The target is an HTH domain-containing protein from Eubacteriales, possibly a single domain of it.

Target sequence: MTGKLSTFERRIEILFFIISSKKVTLSELSKRYSVHKNTVYNDITFLGRYAPIRAKSGVNGGIFLMEDYHNRVFRYLSYDEERVLTEIIDTLDQPEKNIVSNIINKFSMPKTAI

Starting nanobody, numbered sequentially along the chain: QVQLQESGGGLVQAGGSLRLSCAASGSTSSIDIMGWYRQAPGKEREQVAGITRQGLTIYADSVKGRFTISRDNDTVYLQMNSLKPEDTAVYYCAARRVRPGSDSLEPDYWGQGTQVTVSS

Modelled complex:
């Protein structure tokens, strides 16, 4: 069983989820964490003090981080960077293969449990 | 400390519009969310709308599509269109800080309230 998340743990997971996603909505987060939309609204509001979270209203709206935040603050590989490195690793010989593998392991985006 | 001053309430016929304003003064840098609550006689006070410093809005389902919250620095507005008699209430401006480790939704500061009356 995943245990019940504390408020702090939930907010940290939300931040990483937004980092790994292009755009999320309050409804999506509410469903994902089984809490009311006002609770995730608080979470986003709190996180906005520390991360460059932006919001657009309307049908195509949502919650997102400013471009390049992932690369500047958390130092994780982007989706495209990880994909390219994974694709070329099979063409490398040692010791380069081990070096690239370690880069991927060290800097891969954390995966969010569902 | 934060002081909140509402204006714009009044009497309006059903289908009409009103615009409420709330100006915040004092130590406003500590405020994360400003918004509006309302309380009809004999009912509990309920959230109507909220807006963060970054412009993220939230609305009660009963007003979605009819009310629009907006913000200009430390002044928050509520544009109320297509008003219905059930919108009759005292409307309160509210402000709050979201605290680490807390799920509390309770506002830290309240205005004195402004009456909105929607007649048939």
């Amino acid at each position: 069983m995943t245990g019940k998340l504390s408020t702090f743990e939930r907010r940290i997971e939300i931040l990483f989820f937004i980092i790994s996603s292009k755009k999320v909505t309050l409804s999506e987060l509410s469903k994902r964490y089984s809490v009311h939309k006002n609770t995730v609204y608080n979470d986003i509001t709190f996180l906005g003090r520390y991360a460059p979270i932006r919001a657009k209203s309307g049908v195509n709206g949502g919650i997102f981080l400013m471009e390049d935040y992932h690369n500047r603050v958390f130092r994780y590989l982007s989706y495209d960077e990880e994909r390219v490195l994974t694709e070329i690793i099979d063409t490398l010989d040692q010791p380069e293969k081990n070096i690239v593998s370690n880069i991927i392991n060290k800097f891969s985006m954390p995966k969010t449990a569902i | 400390q934060v002081q909140l001053q509402e204006s714009g309430g009044g009497l309006v016929q059903a289908g009409g519009s009103l615009r409420l304003s709330c100006a915040a003064s004092g130590s406003t840098s500590s405020i994360d969310i400003m918004g509006w609550y309302r309380q009809a006689p004999g009912k509990e006070r309920e959230q109507v709308a909220g807006i963060t410093r970054q412009g993220l809005t939230i609305y009660a389902d009963s007003v979605k599509g009819r009310f629009t919250i907006s913000r200009d620095n430390d002044t928050v507005y509520l544009q109320m269109n297509s008003l219905k008699p059930e919108d009759t209430a005292v409307y309160y401006c509210a402000a709050r800080r979201v605290r680490p480790g807390s799920d509390s939704l309770e506002p830290d500061y309240w205005g004195q309230g402004t009456q909105v009356t929607v007649s048939s």

Every structure and binding effect described here is computed, and none has been measured.

Round 1 tries D103S, and predicted binding is weaker. In the starting design, D103 of the binder's CDR3 loop hydrogen-bonds to target T7 and forms a salt bridge with target R10, despite lying near the like-charged target D43. The serine variant cannot be placed reliably on the target. Serine is shorter and neutral, so losing the salt bridge is a likely cost.

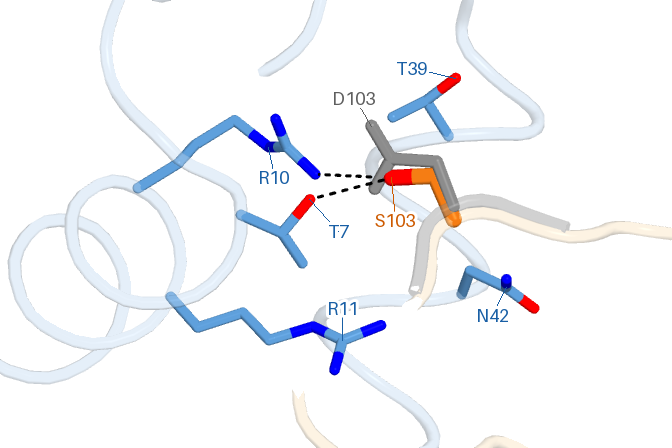
D103S, with the old side chain in gray, the new one in orange, and target residues including T7, R10 and R11 in blue. Only one of the repeated predictions is pictured each time, with dashes for its possible hydrogen bonds; the text goes by what most predictions agree on, which may be fewer bonds.

With T52L+R97F in round 2, predicted binding becomes much weaker. Binder T52, in CDR2, rests against target Y41 and T45, while R97 in CDR3 lies near the like-charged target R49. Removing that repulsion sounds helpful, but the pair also puts a bulkier, nonpolar residue at position 52. No dependable bound structure emerges, and either mutation could be responsible.

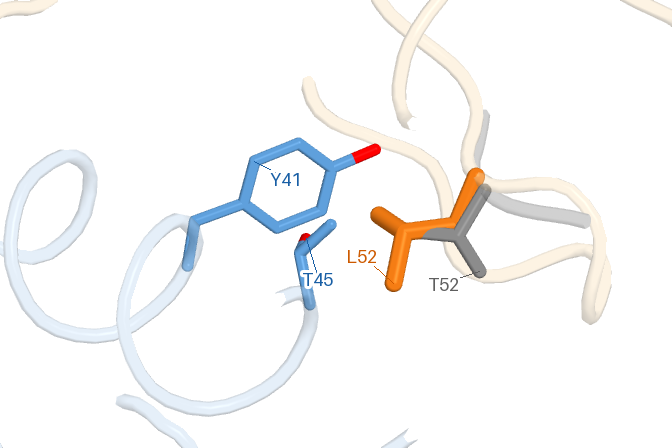
T52L beside target Y41 and T45.

Round 3 combines I51E+D103N and gives weaker predicted binding. Binder I51 hydrogen-bonds to target Y41 through its backbone, so glutamate could in principle keep that bond, though it brings charge to a hydrophobic position. Asparagine keeps the shape of D103 without the charge that pairs with target R10. The variant's placement is too uncertain to show which matters more.

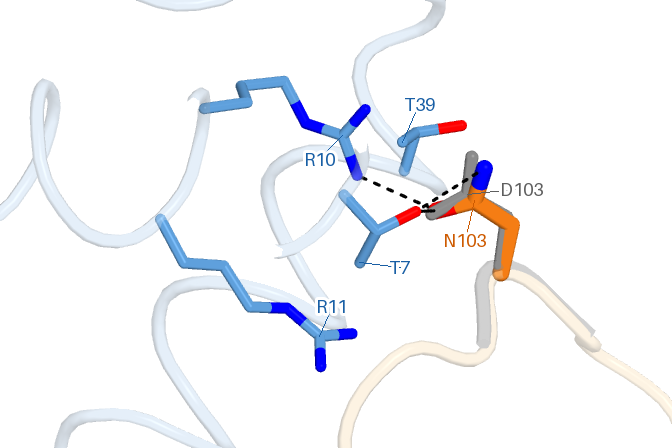
D103N with target T7, R10, R11 and T39.

In round 4, L56R makes predicted binding far weaker. The binder's L56, in CDR2, nestles among target Y41, I44, A55 and I63 and makes a backbone hydrogen bond to Y41. Arginine yields no trustworthy arrangement of the complex. A long, charged side chain probably fits this hydrophobic patch poorly, since it would give up water without finding an acidic partner.

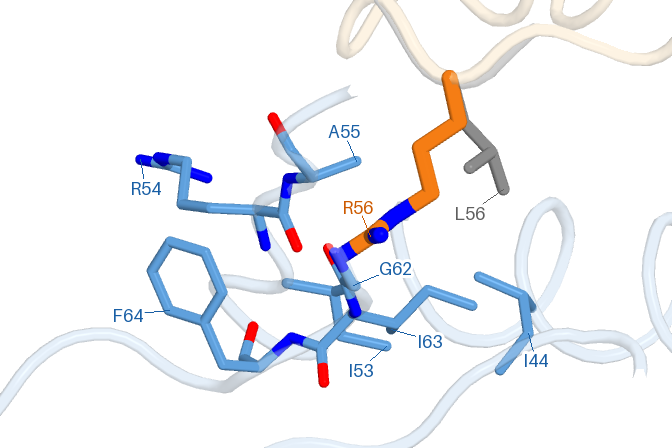
L56R laid onto the earlier design's pose, among target residues including I44, A55 and I63.

Round 5 tests L56V+L105Q, leaving predicted binding about the same. Binder V56 keeps leucine's partners and its backbone bond, so a smaller aliphatic residue appears acceptable here. In CDR3, Q105 lies against target N38 just as L105 did. Binder Q54 gains contact with target G48, and the D103 backbone bonds to target N42, but without net benefit. The starting design remains the incumbent, the best design so far.

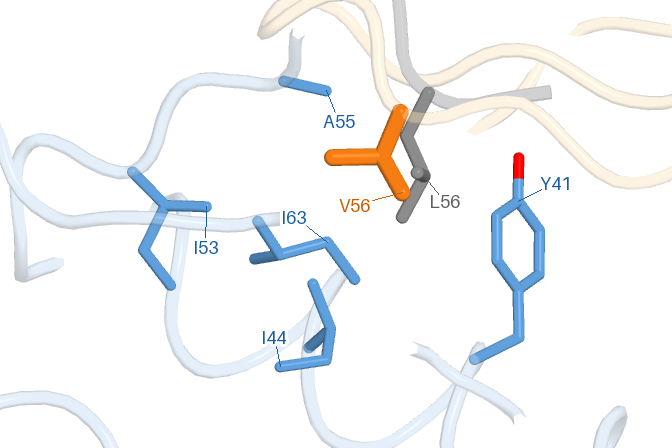
L56V with target Y41, I44, I53, A55 and I63.

For I51V+L56Q in round 6, predicted binding is much weaker. Both original residues make backbone bonds to target Y41, and the model cannot say where the variant sits. Valine is a mild change at binder position 51, whereas glutamine brings a polar amide to the hydrophobic patch that L56 occupies. The arginine result makes L56Q the likelier cause, though the pair cannot prove it.

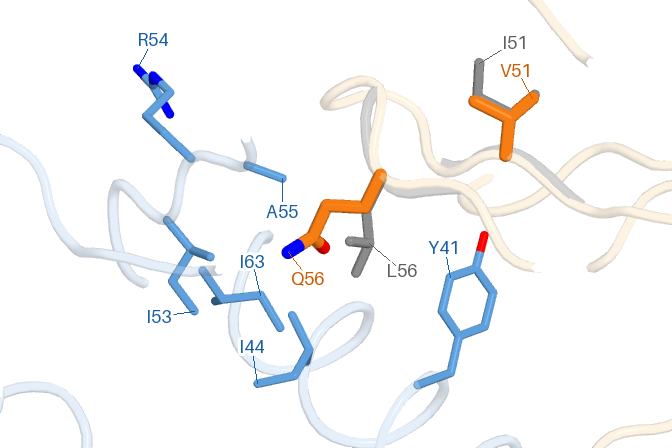
L56Q and I51V laid onto the earlier design's pose, near target residues including Y41, I44 and I63.

Round 7 brings G101D+D103N, and predicted binding comes out weaker. Binder G101 only grazes target T7 and R11, while D103 holds the salt bridge to target R10. The pair effectively moves a negative charge two places along CDR3 and gives up a flexible glycine. The resulting structure is uncertain, but the new aspartate does not appear to stand in for the old one.

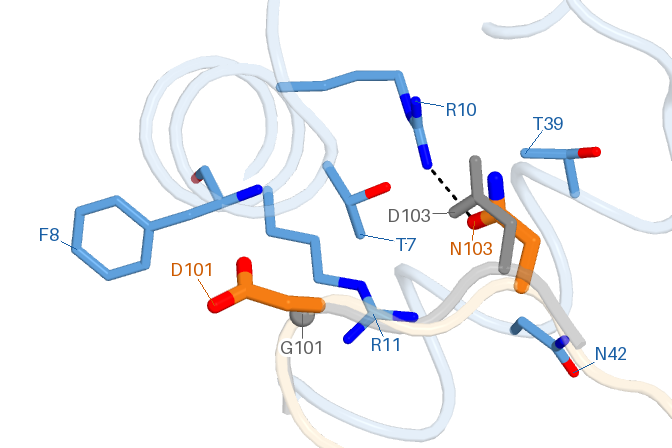
D103N and G101D near target residues including T7, R10 and R11.

T57D, in round 8, leaves predicted binding essentially unchanged. The binder's T57 in CDR2 makes only glancing contact with target L26 and Y41, and aspartate merely brushes Y41. Although both its neighbors engage the target closely, this side chain seems to contribute little. The mutation is not kept.

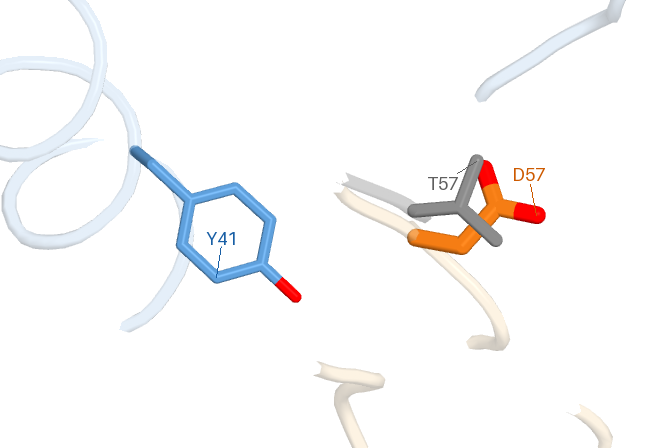
T57D beside target Y41.

Round 9 tries R96F, with little change in predicted binding. Binder R96 in CDR3 hydrogen-bonds to target N42, and phenylalanine leans against that residue instead, so ring contact may make up for the lost bond. Elsewhere, the binder's framework Q47 gains a hydrogen bond to target N38, and its CDR1 residue D32 loses packing against target R49. The incumbent stays.

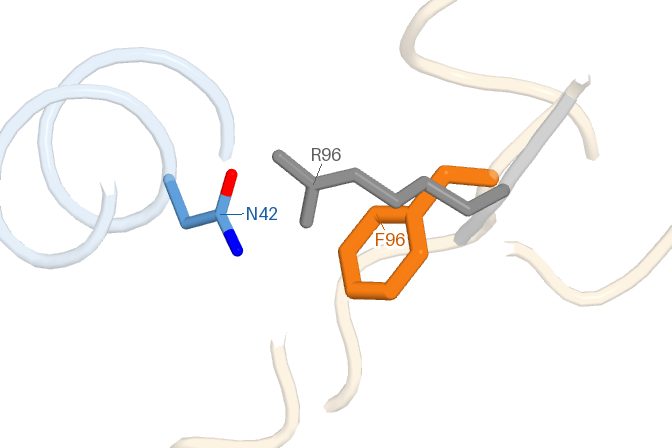
R96F beside target N42, with the old binder laid onto the new pose.

In round 10, Q54N+L105Y makes predicted binding stronger. Binder Q54 in CDR2 skims target G48 and I53, and the shorter asparagine skims only I53. Binder Y105 keeps leucine's contact with target N38, perhaps offering it a broader surface. The shifts at binder Q47 and D32 seen in round 9 recur, but they brought no gain there. The contacts do not clearly explain the improvement or assign it to either mutation. Both are carried forward in the new incumbent.

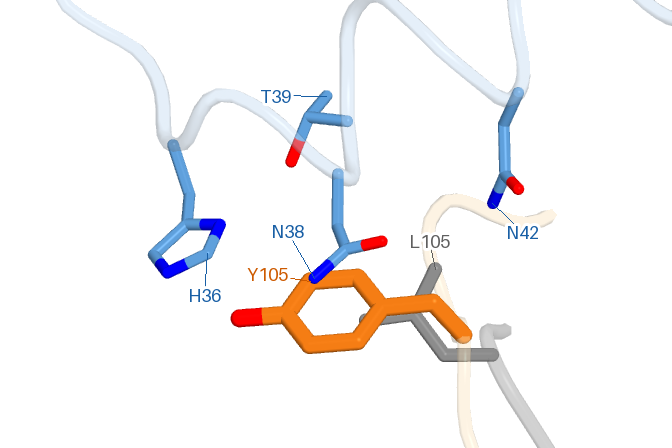
L105Y with target H36, N38, T39 and N42.

Round 11 pairs T57I+V98Q, and predicted binding is far weaker. Binder V98 in CDR3 fits against target N42 and T45 while its backbone hydrogen-bonds to target R49. The variant has no reliable placement. Since binder position 57 is peripheral and tolerated aspartate, suspicion falls on replacing the compact valine with a longer, polar glutamine, although T57I is not tested alone.

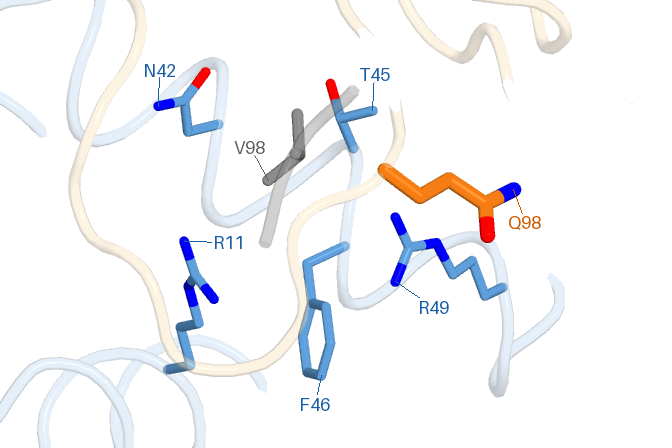
V98Q laid onto the earlier design's pose, near target residues including N42, T45 and R49.

With Y105P in round 12, the result is much weaker predicted binding. The incumbent's Y105 lies against target N38, and the proline variant cannot be positioned with any certainty. Leucine, glutamine and tyrosine have all been accommodated here, so the backbone is a plausible culprit. Proline restricts its angles and removes an amide hydrogen, which could distort CDR3.

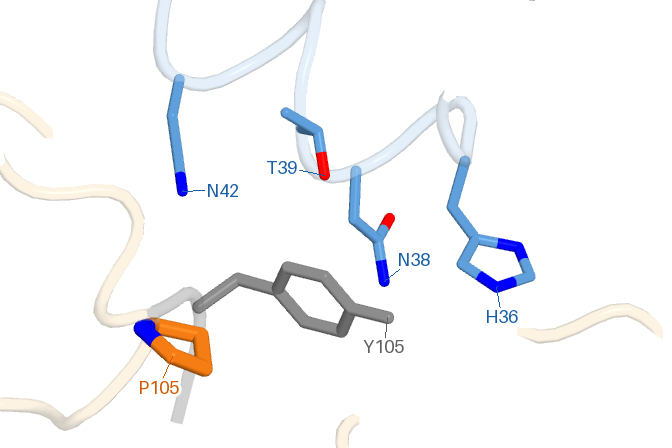
Y105P with target H36, N38, T39 and N42.

Round 13 introduces I58K+R96Q and weakens predicted binding. Binder I58 in CDR2 lies across target K37, N38 and Y41. Lysine keeps the Y41 contact and hydrogen-bonds to N38, but no longer rests against K37, whose positive charge may repel it. Binder Y59 loses a backbone bond to K37, and binder K64 is no longer near that like charge. Meanwhile, Q96 hardly reaches target N42, to which arginine had bonded. Either mutation could account for the decline.

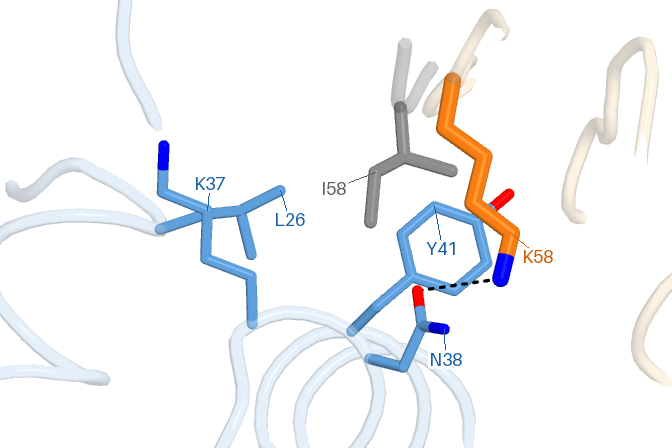
I58K with target L26, K37, N38 and Y41.

For L56I+R97K in round 14, predicted binding is stronger. Binder I56 keeps the backbone bond to target Y41 and the contacts with Y41, I44 and A55, while trading target I63 for I53. Binder K97 is only marginally in contact with target R49, which may ease the repulsion arginine faced. Binder D103 also comes to rest against target T39. Better hydrophobic fit and reduced repulsion are both plausible, and the two mutations enter the incumbent together.

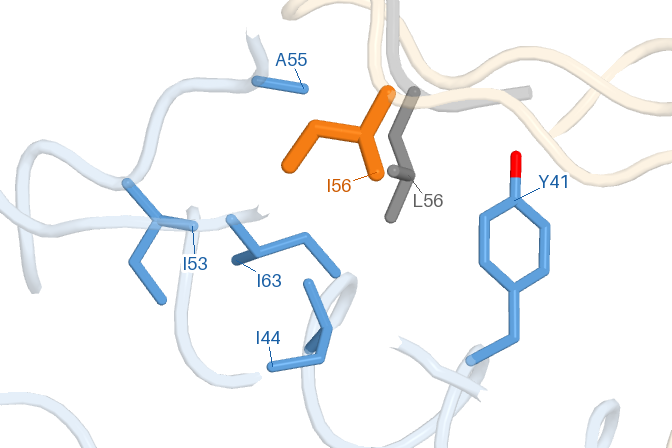
L56I with target Y41, I44, I53, A55 and I63.

Round 15 tests D103N alone, giving weaker predicted binding. The binder's asparagine still hydrogen-bonds to target T7, but the salt bridge with target R10 becomes a hydrogen bond. Packing against target T7 and T39 is lost, as is binder I56's contact with target I53. Because the two side chains are so similar in shape, this suggests that the charge is worth having, even near target D43. Rounds 1, 3 and 7 fit the same reading.

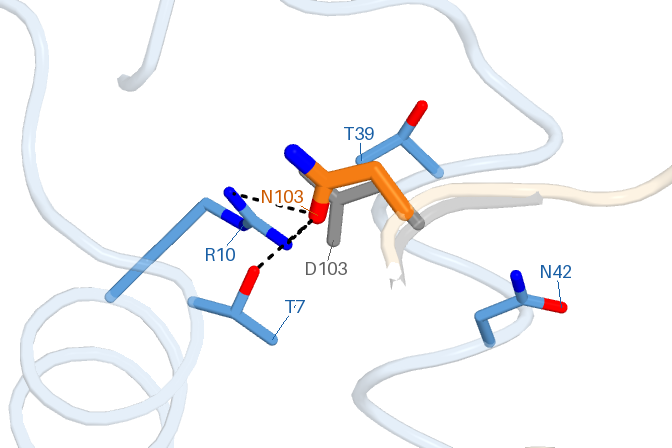
D103N with target T7, R10, T39 and N42.

I58F+P100F, in round 16, leads to weaker predicted binding. Binder F58 keeps target K37, N38 and Y41 but loses target L26, which I58 reaches in the incumbent. In CDR3, F100 retains proline's contact with target F46 and adds target F8, yet loses a backbone bond to target R11. Binder N54 gains a bond to the target G48 backbone. The added aromatic surface may not repay the lost contacts or the loss of proline's rigidity.

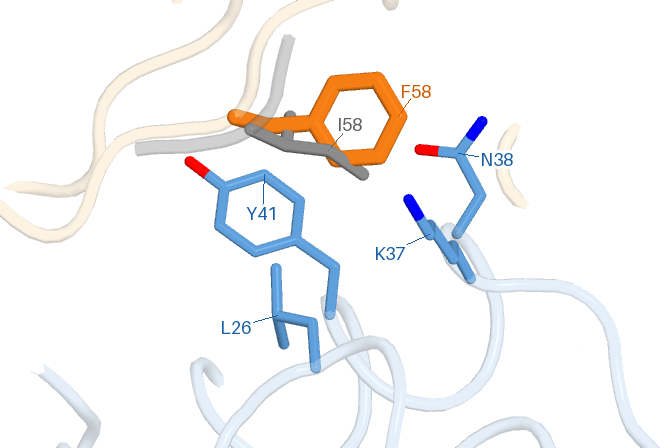
I58F with target L26, K37, N38 and Y41.

Round 17 tries V98S+D103E, and predicted binding turns far weaker. Serine removes the hydrophobic surface that binder V98 presents to target N42 and T45. Glutamate preserves the charge of binder D103 but extends it, possibly misaligning it with target T7 and R10. With no dependable structure for the variant, these explanations cannot be separated.

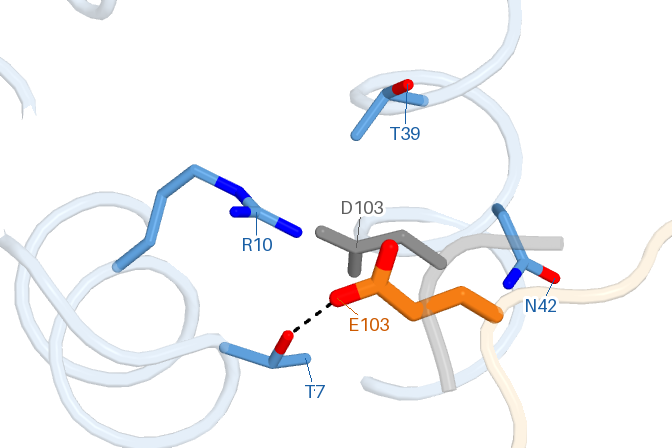
D103E with target T7, R10, T39 and N42.

In round 18, I58A+V98A produces much weaker predicted binding. Binder I58 covers target L26, K37, N38 and Y41, and binder V98 covers target N42 and T45. The variant's position is unresolved, but trimming both branched side chains to methyl groups probably leaves gaps in two parts of the interface. Each replacement of V98 has accompanied a large loss, though always alongside another mutation.

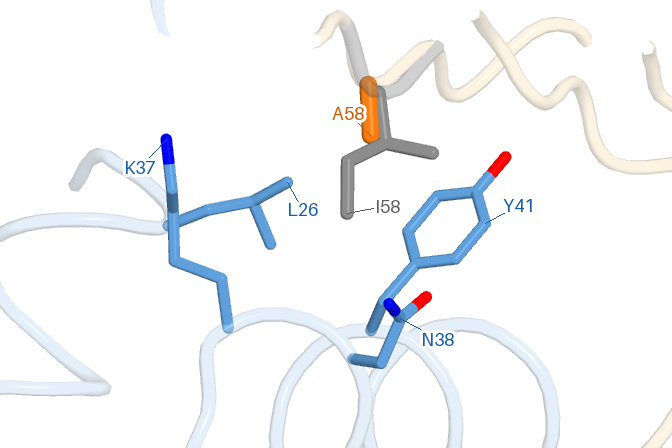
I58A laid onto the earlier design's pose, with target L26, K37, N38 and Y41.

Round 19 tests T52D, and predicted binding is stronger. Binder T52 rests against target Y41 and T45. Aspartate keeps the T45 contact, adds a hydrogen bond to it, and trades packing against Y41 for a backbone bond. Binder N54 bonds to the target G48 backbone, and binder I56 adds contact with target R54 and I63. In exchange, binder D32 loses contact with T45 and binder G50 loses its backbone bond to Y41. A small hydrogen-bond acceptor seems to suit the T45 hydroxyl and may help seat CDR2. This variant becomes the incumbent.

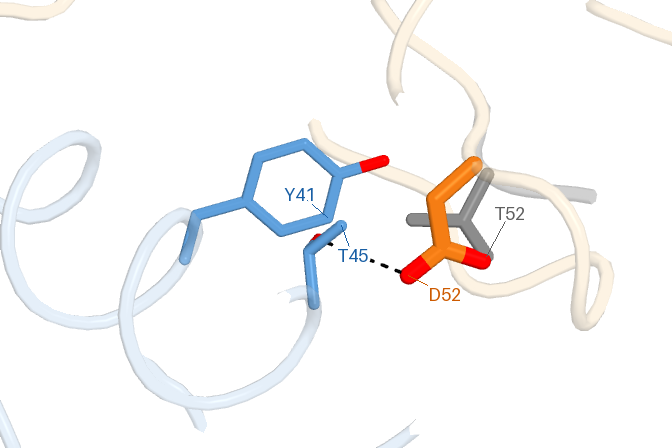
T52D beside target Y41 and T45.

The best design overall carries T52D+Q54N+L56I+R97K+L105Y. Its predicted binding is much stronger than that of the starting nanobody, and confidence in its modelled interface is moderate.

Final sequence: QVQLQESGGGLVQAGGSLRLSCAASGSTSSIDIMGWYRQAPGKEREQVAGIDRNGITIYADSVKGRFTISRDNDTVYLQMNSLKPEDTAVYYCAARKVRPGSDSYEPDYWGQGTQVTVSS

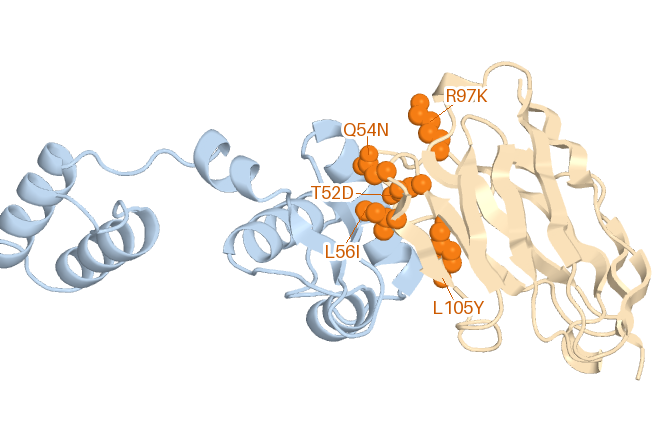
The whole final complex, with the target in pale blue, the binder in pale orange and the side chains that differ from the start as orange spheres.

The predictions favor a binder that lies along the target helix bearing N38, Y41, N42 and T45 and anchors on either side of it. In CDR2, they favor an aliphatic residue at position 56 for the patch around target I44, A55 and I63, and aspartate at 52 for target T45. In CDR3, they favor aspartate at 103, facing target T7 and R10. The evidence for keeping binder I58 against target Y41 and V98 against target N42 and T45 comes only from paired mutations, as does the support for N54, I56, K97 and Y105. Binder positions 57 and 96 appear to allow some variation.

The predictions argue against arginine, and probably other polar residues, at binder position 56, against neutralizing position 103, and against proline at 105. More tentatively, they discourage shrinking positions 58 and 98, putting lysine or phenylalanine at 58, or making 98 polar.